TonB from Bacteroidales: a minibinder series, mutation by mutation

The target is the energy transducer TonB from Bacteroidales; the sequence shown may be one domain of it.

Target sequence: MKRTMIFLLLTLTLCTGSALAQNFGTSSDKVFTAVEQMPQFPGGDSKLMKYISENIKYPETDECVDGQVIVQFVVTKTGEVGDVKVVRHLHPMFDEEAVRVVKSLPKFIPGRMNGVPVNVWYTLPVRFHPEHNIPESLSPIDGIIIE

Starting binder sequence: DDEDEREEEEYVEMMLDVLEVELEQLREEVKEVEDEEFAQMFRSLEAMLKEIKNSDASPDEKAEQIELLYRLARIFALLLMQQ

Computed backbone of the complex, before any changes:
């Protein structure tokens, strides 16, 4: 009795929500920029940043690049990482590495609109720190100075 | 400890850049709506971001302000989508 009534109330709420959604025009393939519940990495933002820091590789370059690449990607309604694009560039090699690491991300908890999982754009900074302001290929036995 | 505070400061700076990108993209949507009330609300969001960036507040305080601003920006974006 109680569980049956709860299910009927939930069904009625969904029907009411659908009527309101008809006025706004919905699409099954839509990718939302804002939702009531944003996608979340399992374990939260700290785990996401830890994953990035553990998997990011500083590109070999003659330049000391200190900054971040900002990427946007689709978190699908199943939590998969979909389309990835760079929205704030740093350097082509660093942009490529940021895209690589983002494509390697495990599943997210999907975003929701009106209690329904939907595709959502997610914005993620990818930070690069130069090690001692010297490229990795120029470690303590650097060949550049010798040249 | 000091190491935890440095990590929090870096997190804050990264999240401020994310908010800046989000607001830049939202600005284009606000222009399309052509509604002065939404334009004023958006300018308030921009002012809050600038205030957080220029503040000498602790990283923990900035993180709380960033979370609030992010929630407000999401609510604002949802209201815009209804236009």
């Amino acid at each position: 009795m109680k569980r049956t009534m709860i299910f009927l109330l939930l069904t009625l709420t969904l029907c009411t929500g659908s009527a309101l959604a008809q006025n706004f025009g919905t699409s099954s393939d839509k990718v939302f920029t804002a939702v009531e519940q944003m996608p979340q990495f399992p374990g939260g933002d700290s785990k996401l940043m830890k994953y990035i820091s553990e998997n990011i590789k500083y590109p070999e370059t003659d330049e000391c690049v200190d900054g971040q690449v900002i990427v946007q990607f689709v978190v699908t309604k199943t939590g998969e990482v979909g389309d990835v694009k760079v929205v704030r560039h740093l350097h082509p090699m660093f942009d490529e590495e940021a895209v690589r690491v983002v494509k390697s991300l495990p599943k997210f908890i999907p975003g929701r609109m009106n209690g329904v999982p939907v595709n959502v754009w997610y914005t993620l900074p990818v930070r690069f720190h130069p090690e001692h302001n010297i490229p990795e290929s120029l470690s303590p036995i650097d060949g550049i100075i010798i040249e | 400890d000091d190491e935890d505070e440095r990590e929090e400061e870096e997190y804050v700076e990264m999240m401020l850049d994310v908010l800046e990108v989000e607001l830049e993209q939202l600005r284009e949507e606000v222009k399309e709506v052509e509604d002065e009330e939404f334009a004023q609300m958006f300018r308030s969001l921009e002012a809050m971001l600038k205030e957080i960036k220029n503040s000498d507040a602790s990283p923990d305080e900035k993180a709380e302000q960033i979370e609030l601003l992010y929630r407000l920006a999401r609510i604002f974006a949802l209201l815009l989508m209804q236009q």

The structures here are computed, not measured, and so is every effect on binding, which is judged from how a structure prediction model rates the interface.

Trial 1 changes two positions on the binder's first helix. If we introduce p.Tyr11Asn + p.Glu20Gln, what we expect to see is looser binding. In the starting design, binder Tyr11 makes only a marginal contact with target Asp45, while binder Glu20 forms a salt bridge with target Arg88, which sits on a strand. Gln is close to Glu in size but carries no charge, so the likely cost is the lost attraction to Arg88. The variant has no reliably predicted pose, so its new contacts can't be read, and the pair alone can't say how much Tyr11 matters. Neither mutation is carried forward.

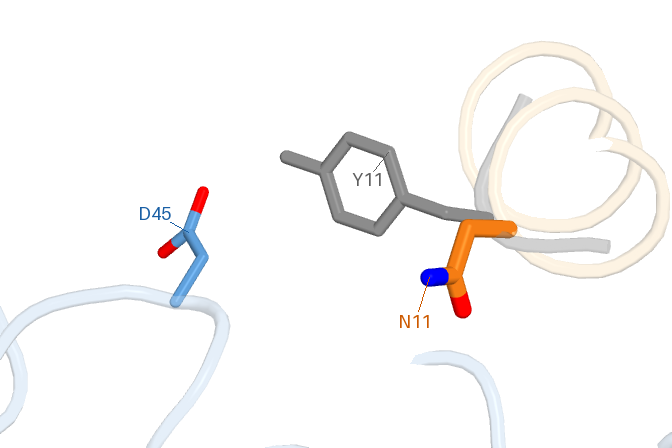
Close-up of p.Tyr11Asn laid onto the earlier design's pose, with the old side chain gray, the new one orange and target residue Asp45 blue. In every panel, a dashed line is a polar contact in that particular model; the text follows the consensus of the predictions, so the two can differ.

Trial 2 returns to binder position 20 with a single mutation. Against the running best, still the starting design, p.Glu20Asn likely loses on binding. Glu20 again gives up its salt bridge with target Arg88, this time to a side chain that is both neutral and shorter. No dependable pose comes out for this variant either. Because nothing else changes, the predicted loss belongs to position 20 itself, and a missing negative charge opposite Arg88 is the simplest inference. Glu20 stays.

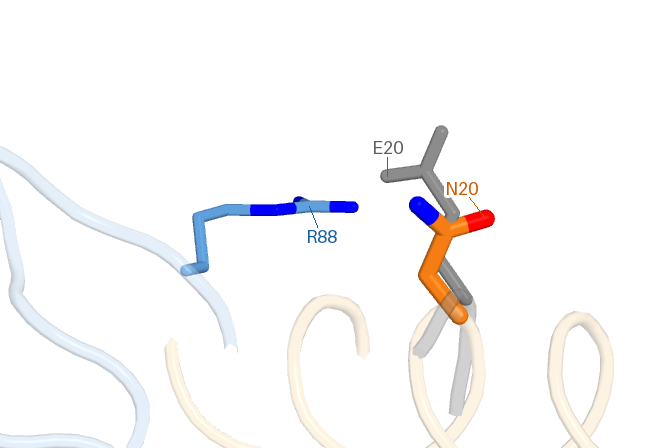
Close-up of p.Glu20Asn laid onto the earlier design's pose, with target residue Arg88 drawn.

Trial 3 pairs a mutation on helix 1 with one on helix 3. Predicted binding change for p.Met14Ile + p.Met81Gln: increase. At position 14, Met rests against target Pro125 and Arg127; Ile keeps both and adds target Gln68. At position 81, Met sits against target Phe32 in a loop. Gln instead hydrogen-bonds to the side chain of target Thr33 and to the backbone of Thr33 and Ala34, and also lies against Ala34. The binder shifts as a whole: its Leu79 picks up target Leu14, while its Val18 lets go of target Thr123. A polar side chain that can hydrogen-bond to the loop is a plausible source of the gain, but the two mutations arrive together and neither can claim it. Both are carried forward, so the running best now has Ile14 and Gln81.

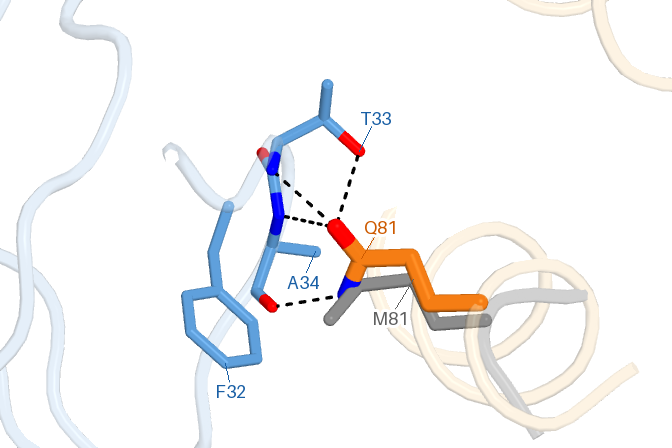
Close-up of p.Met81Gln, the old binder laid onto the new pose, with target residues Phe32, Thr33 and Ala34 drawn.

Trial 4 tests the upper part of helix 1. If we introduce p.Glu10Gln, what we expect to see is looser binding. In the running best, binder Glu10 has a salt bridge with target Arg127 and a hydrogen bond to target His129. Gln has nearly the same size and can still hydrogen-bond, but it can't form a salt bridge. The inference is that the negative charge facing Arg127 is worth keeping. The model gives no trustworthy pose for the variant, so whether the His129 contact survives is unknown. Glu10 stays.

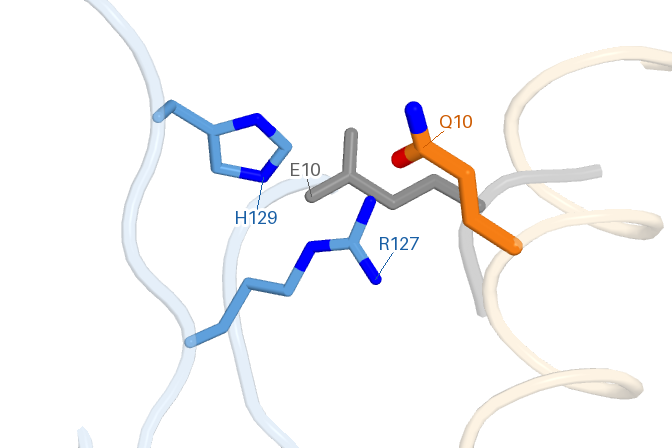
Close-up of p.Glu10Gln, with target residues Arg127 and His129 drawn.

Trial 5 changes two helix 1 positions that face the target's strands. Against the running best, p.Glu20Lys + p.Gln25Ile likely loses on binding, and by a wide margin. Glu20 starts with its salt bridge to target Arg88, and Gln25 with a hydrogen bond to target Gln72. Lys at 20 would set one positive charge against another, and Ile at 25 has a side chain that can't hydrogen-bond, so both swaps plausibly hurt. Their shares can't be separated, and the variant's pose is too uncertain to show what replaces the old contacts. The running best is unchanged.

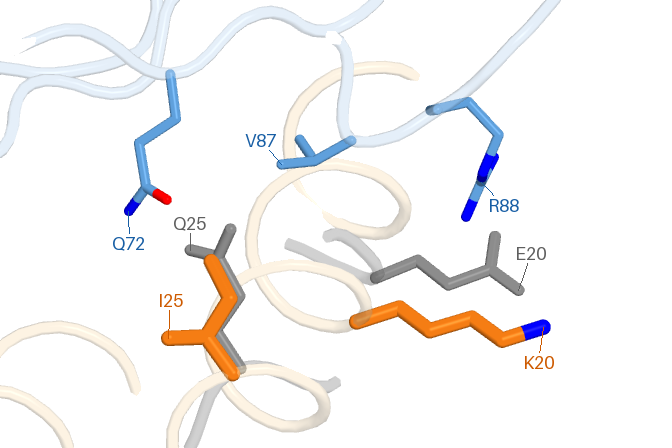
Close-up of p.Gln25Ile and p.Glu20Lys, with target residues Gln72, Val87 and Arg88 drawn.

Trial 6 again touches both helix 1 and helix 3. Predicted binding change for p.Val18Ile + p.Gln81His: a large decrease. Val18 lies against target Pro125, and Gln81 holds the loop through its hydrogen bonds to Thr33 and to the backbone of Thr33 and Ala34. Ile is only slightly larger than Val and just as hydrophobic, whereas His differs from Gln in both shape and chemistry. That makes disruption at 81 a reasonable suspicion, but no more than that, since the mutations are not tested apart and the variant lacks a confident pose. Val18 and Gln81 both stay.

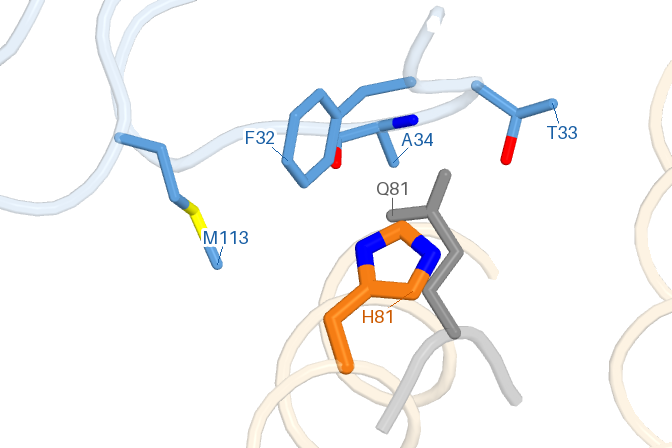
Close-up of p.Gln81His, with target residues Phe32, Thr33, Ala34 and Met113 drawn.

Trial 7 moves to helix 3. If we introduce p.Glu67Lys + p.Leu78Ile, what we expect to see is tighter binding. Position 67 has no lasting contact with the target before or after. Position 78 is at the interface: Leu sits against target Ala34, Val35 and Met113, and Ile keeps the first two but exchanges Met113 for Glu36. The pose shifts, and binder Leu79 loses target Leu14. Leu and Ile are equally hydrophobic and differ in branching, so a better fit against the loop is possible, though this pair doesn't isolate it. Both mutations are carried forward, giving a running best with Lys67 and Ile78.

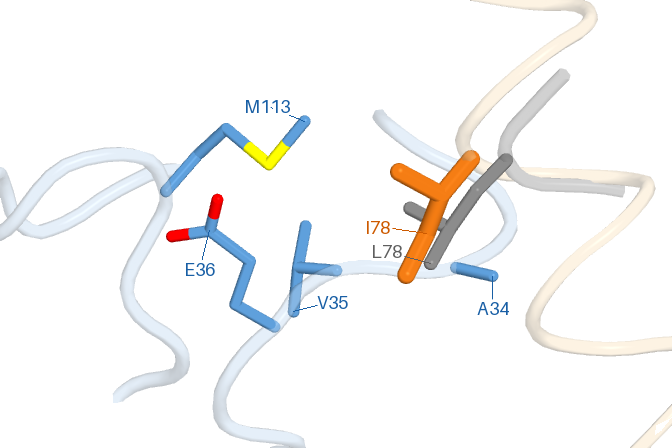
Close-up of p.Leu78Ile, with target residues Ala34, Val35, Glu36 and Met113 drawn.

Trial 8 combines a helix 1 mutation with another side chain at 78. Against the running best, p.Gln25Tyr + p.Ile78Met likely loses on binding, again by a wide margin. Gln25 starts out touching target Thr33 and hydrogen-bonding to target Gln72. Tyr keeps the Thr33 contact but not the hydrogen bond. Met78 still reaches the same three residues as Ile78, namely target Ala34, Val35 and Glu36, although the pose shifts. The lost hydrogen bond to Gln72 is the clearest visible difference and may contribute, but the mutations come as a pair and it may not be the whole story. Neither is kept.

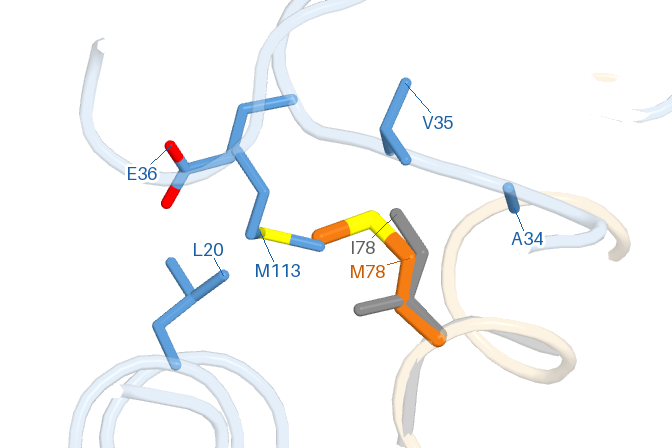
Close-up of p.Ile78Met, the old binder laid onto the new pose, with target residues Leu20, Ala34, Val35, Glu36 and Met113 drawn.

Trial 9 puts Leu back at position 78, alone. Predicted binding change for p.Ile78Leu: decrease. Leu78 keeps target Ala34 and Val35 but loses Glu36. The shifted pose also brings new contacts: binder Leu45 meets target Leu8, binder Glu51 hydrogen-bonds to the backbone of target Met1, and binder Leu68 meets target Met5. By tally the variant gains more than it loses, so the contacts don't explain the result. What the trial does show is that Ile is predicted to suit position 78 better than Leu, which suggests that Ile78 accounts for at least part of the gain in trial 7. Ile78 stays.

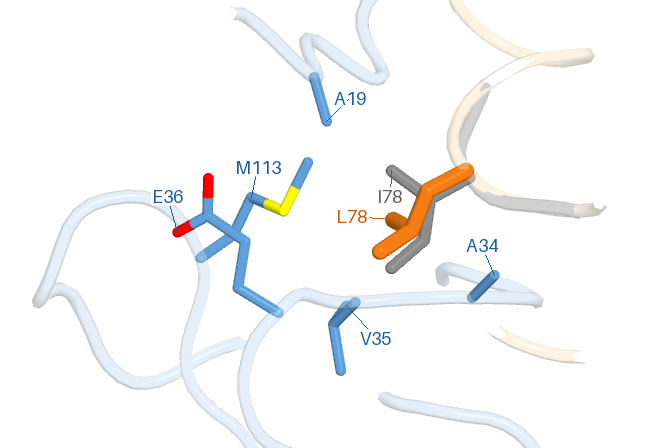
Close-up of p.Ile78Leu, the old binder laid onto the new pose, with target residues Ala19, Ala34, Val35, Glu36 and Met113 drawn.

Trial 10 looks at position 29, further along helix 1. If we introduce p.Glu29Pro, what we expect to see is steady binding. Glu29 hydrogen-bonds to target Thr33, whereas Pro, which has no polar side chain, makes no lasting contact with the target. The pose also shifts. The inference is that this hydrogen bond adds little to the predicted binding, or that the shift makes up for its loss. With no predicted advantage, the mutation isn't adopted and Glu29 remains.

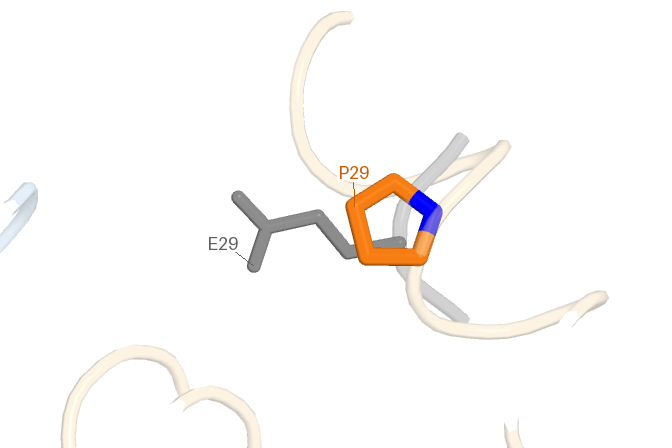
Close-up of p.Glu29Pro, the old binder laid onto the new pose, with no target residue close enough to be drawn.

Trial 11 stays nearby on helix 1. Against the running best, p.Leu26Tyr likely wins on binding. Leu26 only grazes target Thr33, while Tyr26 rests firmly against it. Tyr is larger and aromatic, with a hydroxyl group as well, so it can offer more surface to this loop residue. As the only mutation in the trial, it owns the predicted gain. Tyr26 is carried forward.

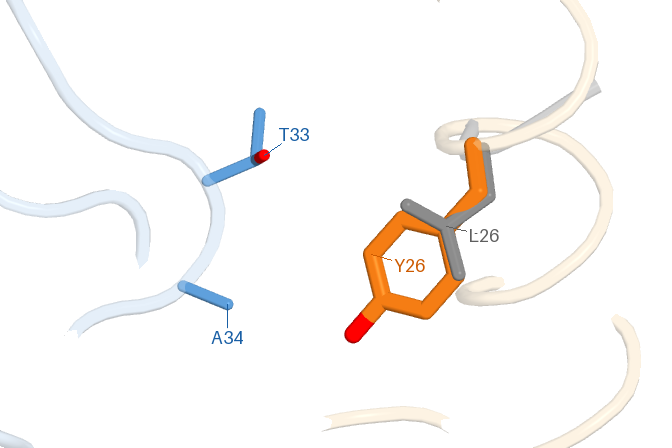
Close-up of p.Leu26Tyr, the old binder laid onto the new pose, with target residues Thr33 and Ala34 drawn.

Trial 12 removes a side chain from the middle of the helix 1 interface. Predicted binding change for p.Asp17Gly: increase. Asp17 hydrogen-bonds to target Gln68. Gly has no side chain to do so and only brushes Gln68 and Ile70. The pose shifts, and binder Ile14 regains contact with target Arg127. One possible reading is that the smaller residue lets the helix settle better, but the contacts at position 17 itself don't account for the gain. Gly17 is carried forward.

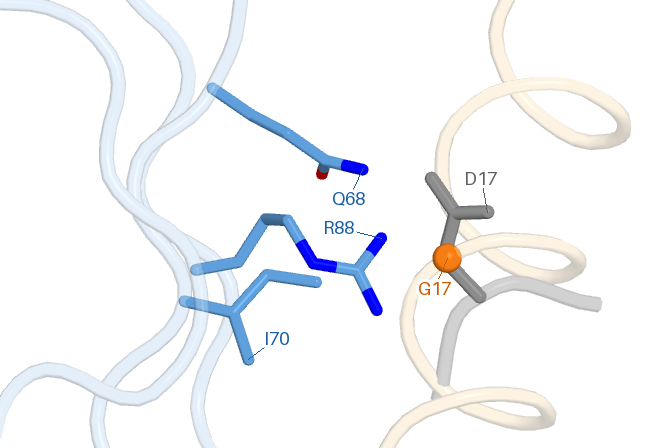
Close-up of p.Asp17Gly, with target residues Gln68, Ile70 and Arg88 drawn.

Trial 13 enlarges a small residue on helix 3. If we introduce p.Ala77Gln, what we expect to see is much looser binding. Ala77 barely meets target Ala34, whereas Gln77 lies against Thr33 and Ala34 and hydrogen-bonds to Thr33. Binder Val18 also gains target Thr123, and binder Ile78 gains Glu36. On helix 1, however, Glu10 no longer lies against target Arg127, Ile14 loses Gln68 and Val21 loses Gln72. A plausible inference is that the bulkier side chain pushes the binder out of place, so that local gains cost contacts elsewhere. Ala77 stays.

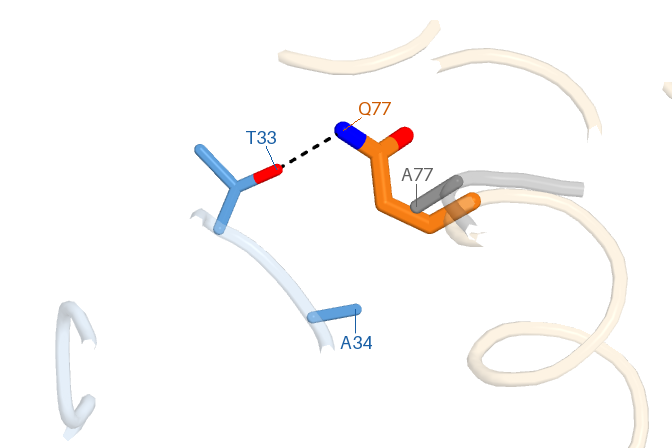
Close-up of p.Ala77Gln, with target residues Thr33 and Ala34 drawn.

Trial 14 joins a helix 1 mutation to one on helix 2. Against the running best, p.Val18Thr + p.Glu51Asp likely loses on binding by a large margin. Val18 sits against target Pro125; Thr18 sits against Thr123 instead. Asp51 reaches target Met1, which Glu51 does not. The shifted pose adds contacts from binder Val21 to target Thr123, Met41 to Thr11 and Leu45 to Leu8. It also breaks the salt bridge between binder Glu10 and target Arg127 and parts Ile14 from Gln68. The lost salt bridge is a likely contributor, though the trial can't assign the damage to either mutation. Val18 and Glu51 stay.

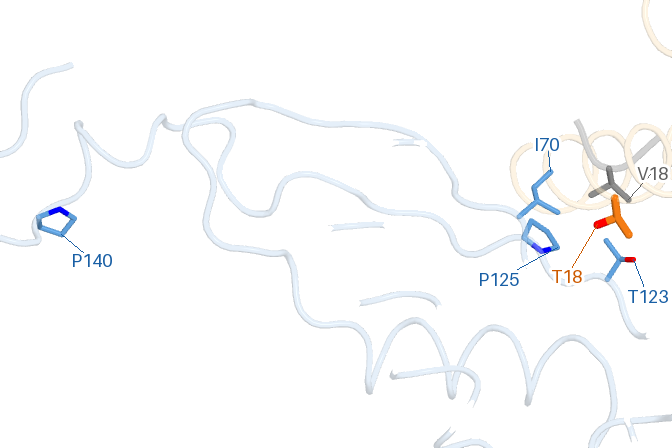
Close-up of p.Val18Thr, with target residues Ile70, Thr123, Pro125 and Pro140 drawn.

Trial 15 revisits two familiar helix 1 positions. Predicted binding change for p.Ile14Met + p.Glu20Asp: none to speak of. Met14 keeps all of Ile14's contacts with target Gln68, Pro125 and Arg127. Asp20 is shorter than Glu and now hardly reaches target Arg88, but it keeps the negative charge, which may be why the pair holds level. Elsewhere, the backbone of binder Glu13 hydrogen-bonds to target Gln68, Val18 gains Thr123 and Ile78 gains Glu36, while Val21 loses Gln72 and Gln25 loses its packing on Thr33 and Trp121. Neither mutation is adopted.

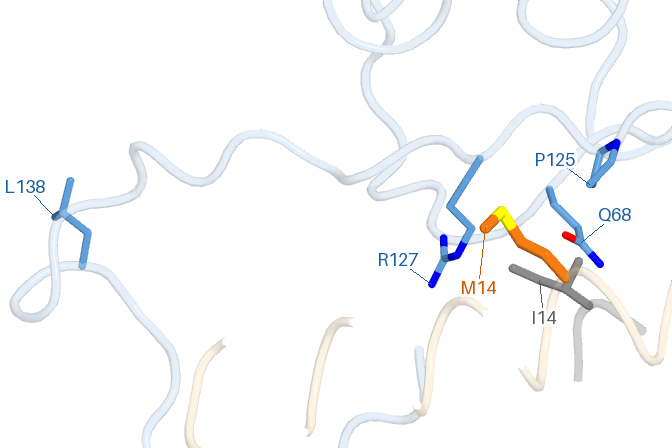
Close-up of p.Ile14Met, with target residues Gln68, Pro125, Arg127 and Leu138 drawn.

Trial 16 changes a central helix 1 residue and one on helix 2. If we introduce p.Val21Met + p.Glu37Asp, what we expect to see is much looser binding. Val21 nestles among target Ile70, Gln72, Val87 and Arg88, whereas Glu37 has no lasting contact with the target. Met is hydrophobic too, but longer, and may not fit the space that Val fills. That remains an inference, because the mutations are paired and the variant has no settled pose. The running best keeps Val21 and Glu37.

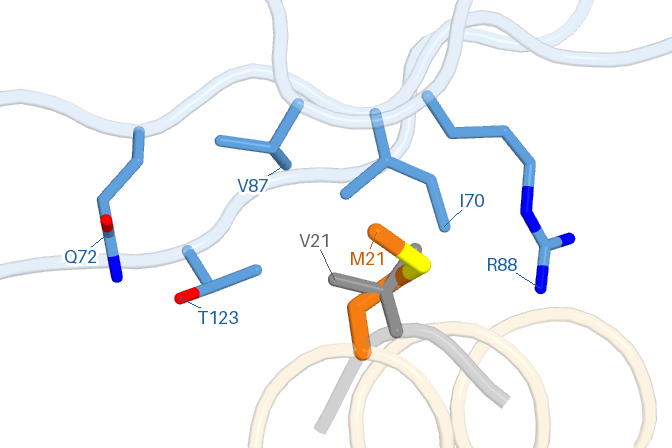
Close-up of p.Val21Met, with target residues Ile70, Gln72, Val87, Arg88 and Thr123 drawn.

The overall best is therefore the design reached in trial 12, which carries p.Met14Ile + p.Asp17Gly + p.Leu26Tyr + p.Glu67Lys + p.Leu78Ile + p.Met81Gln. It is predicted to bind far better than the starting design, with a confidently modelled interface; whether it binds in reality is unknown.

Final binder sequence: DDEDEREEEEYVEIMLGVLEVELEQYREEVKEVEDEEFAQMFRSLEAMLKEIKNSDASPDEKAEQIKLLYRLARIFAILLQQQ

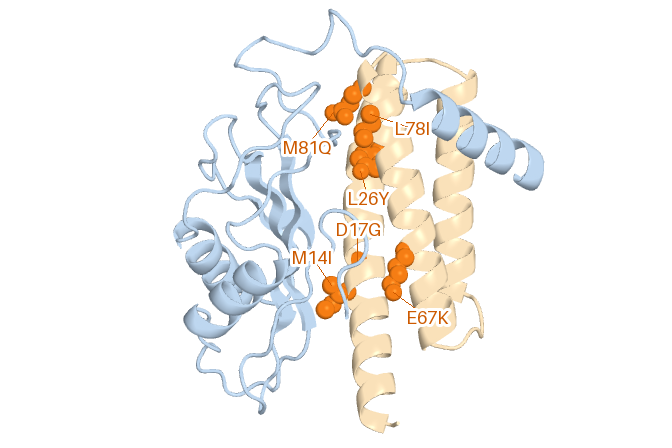
The whole final complex, with the target pale blue, the binder pale orange and the side chains that differ from the start shown as orange spheres.

What this target wants, as far as the predictions go, is a helix 1 that puts negative charge opposite its arginines. Binder position 10 favors Glu, facing target Arg127 and His129. Position 20 favors an acidic residue facing Arg88: the neutral and positive replacements all fare worse, alone or in pairs, while Asp holds level in a pair. Glu24 also pairs with Arg88 in the final model, but it is never varied.

Between these charges, the predictions favor compact hydrophobic side chains. Val21 sits among Ile70, Gln72, Val87 and Arg88, and Val18 lies against Pro125. Every replacement tried at either position does much worse, though always alongside another mutation. Position 14 seems to accept Ile or Met against Gln68, Pro125 and Arg127. Gln25, which hydrogen-bonds to Gln72, looks worth keeping, with the same caution about pairs. Gly is favored over Asp at 17, for reasons the contacts leave open.

Against the target loop from Phe32 to Met38, the predictions favor Tyr at 26, Ile over Leu at 78, and small Ala rather than Gln at 77. Gln81, with its hydrogen bonds to Thr33 and Ala34, looks better than Met or His, but only from paired trials. Glu29 appears dispensable.

The things to avoid are neutralizing or reversing the acidic residues that face Arg88 and Arg127, and adding bulk where the fit is close. A new contact is not a gain in itself: Gln77 adds a hydrogen bond and is still predicted to bind much worse.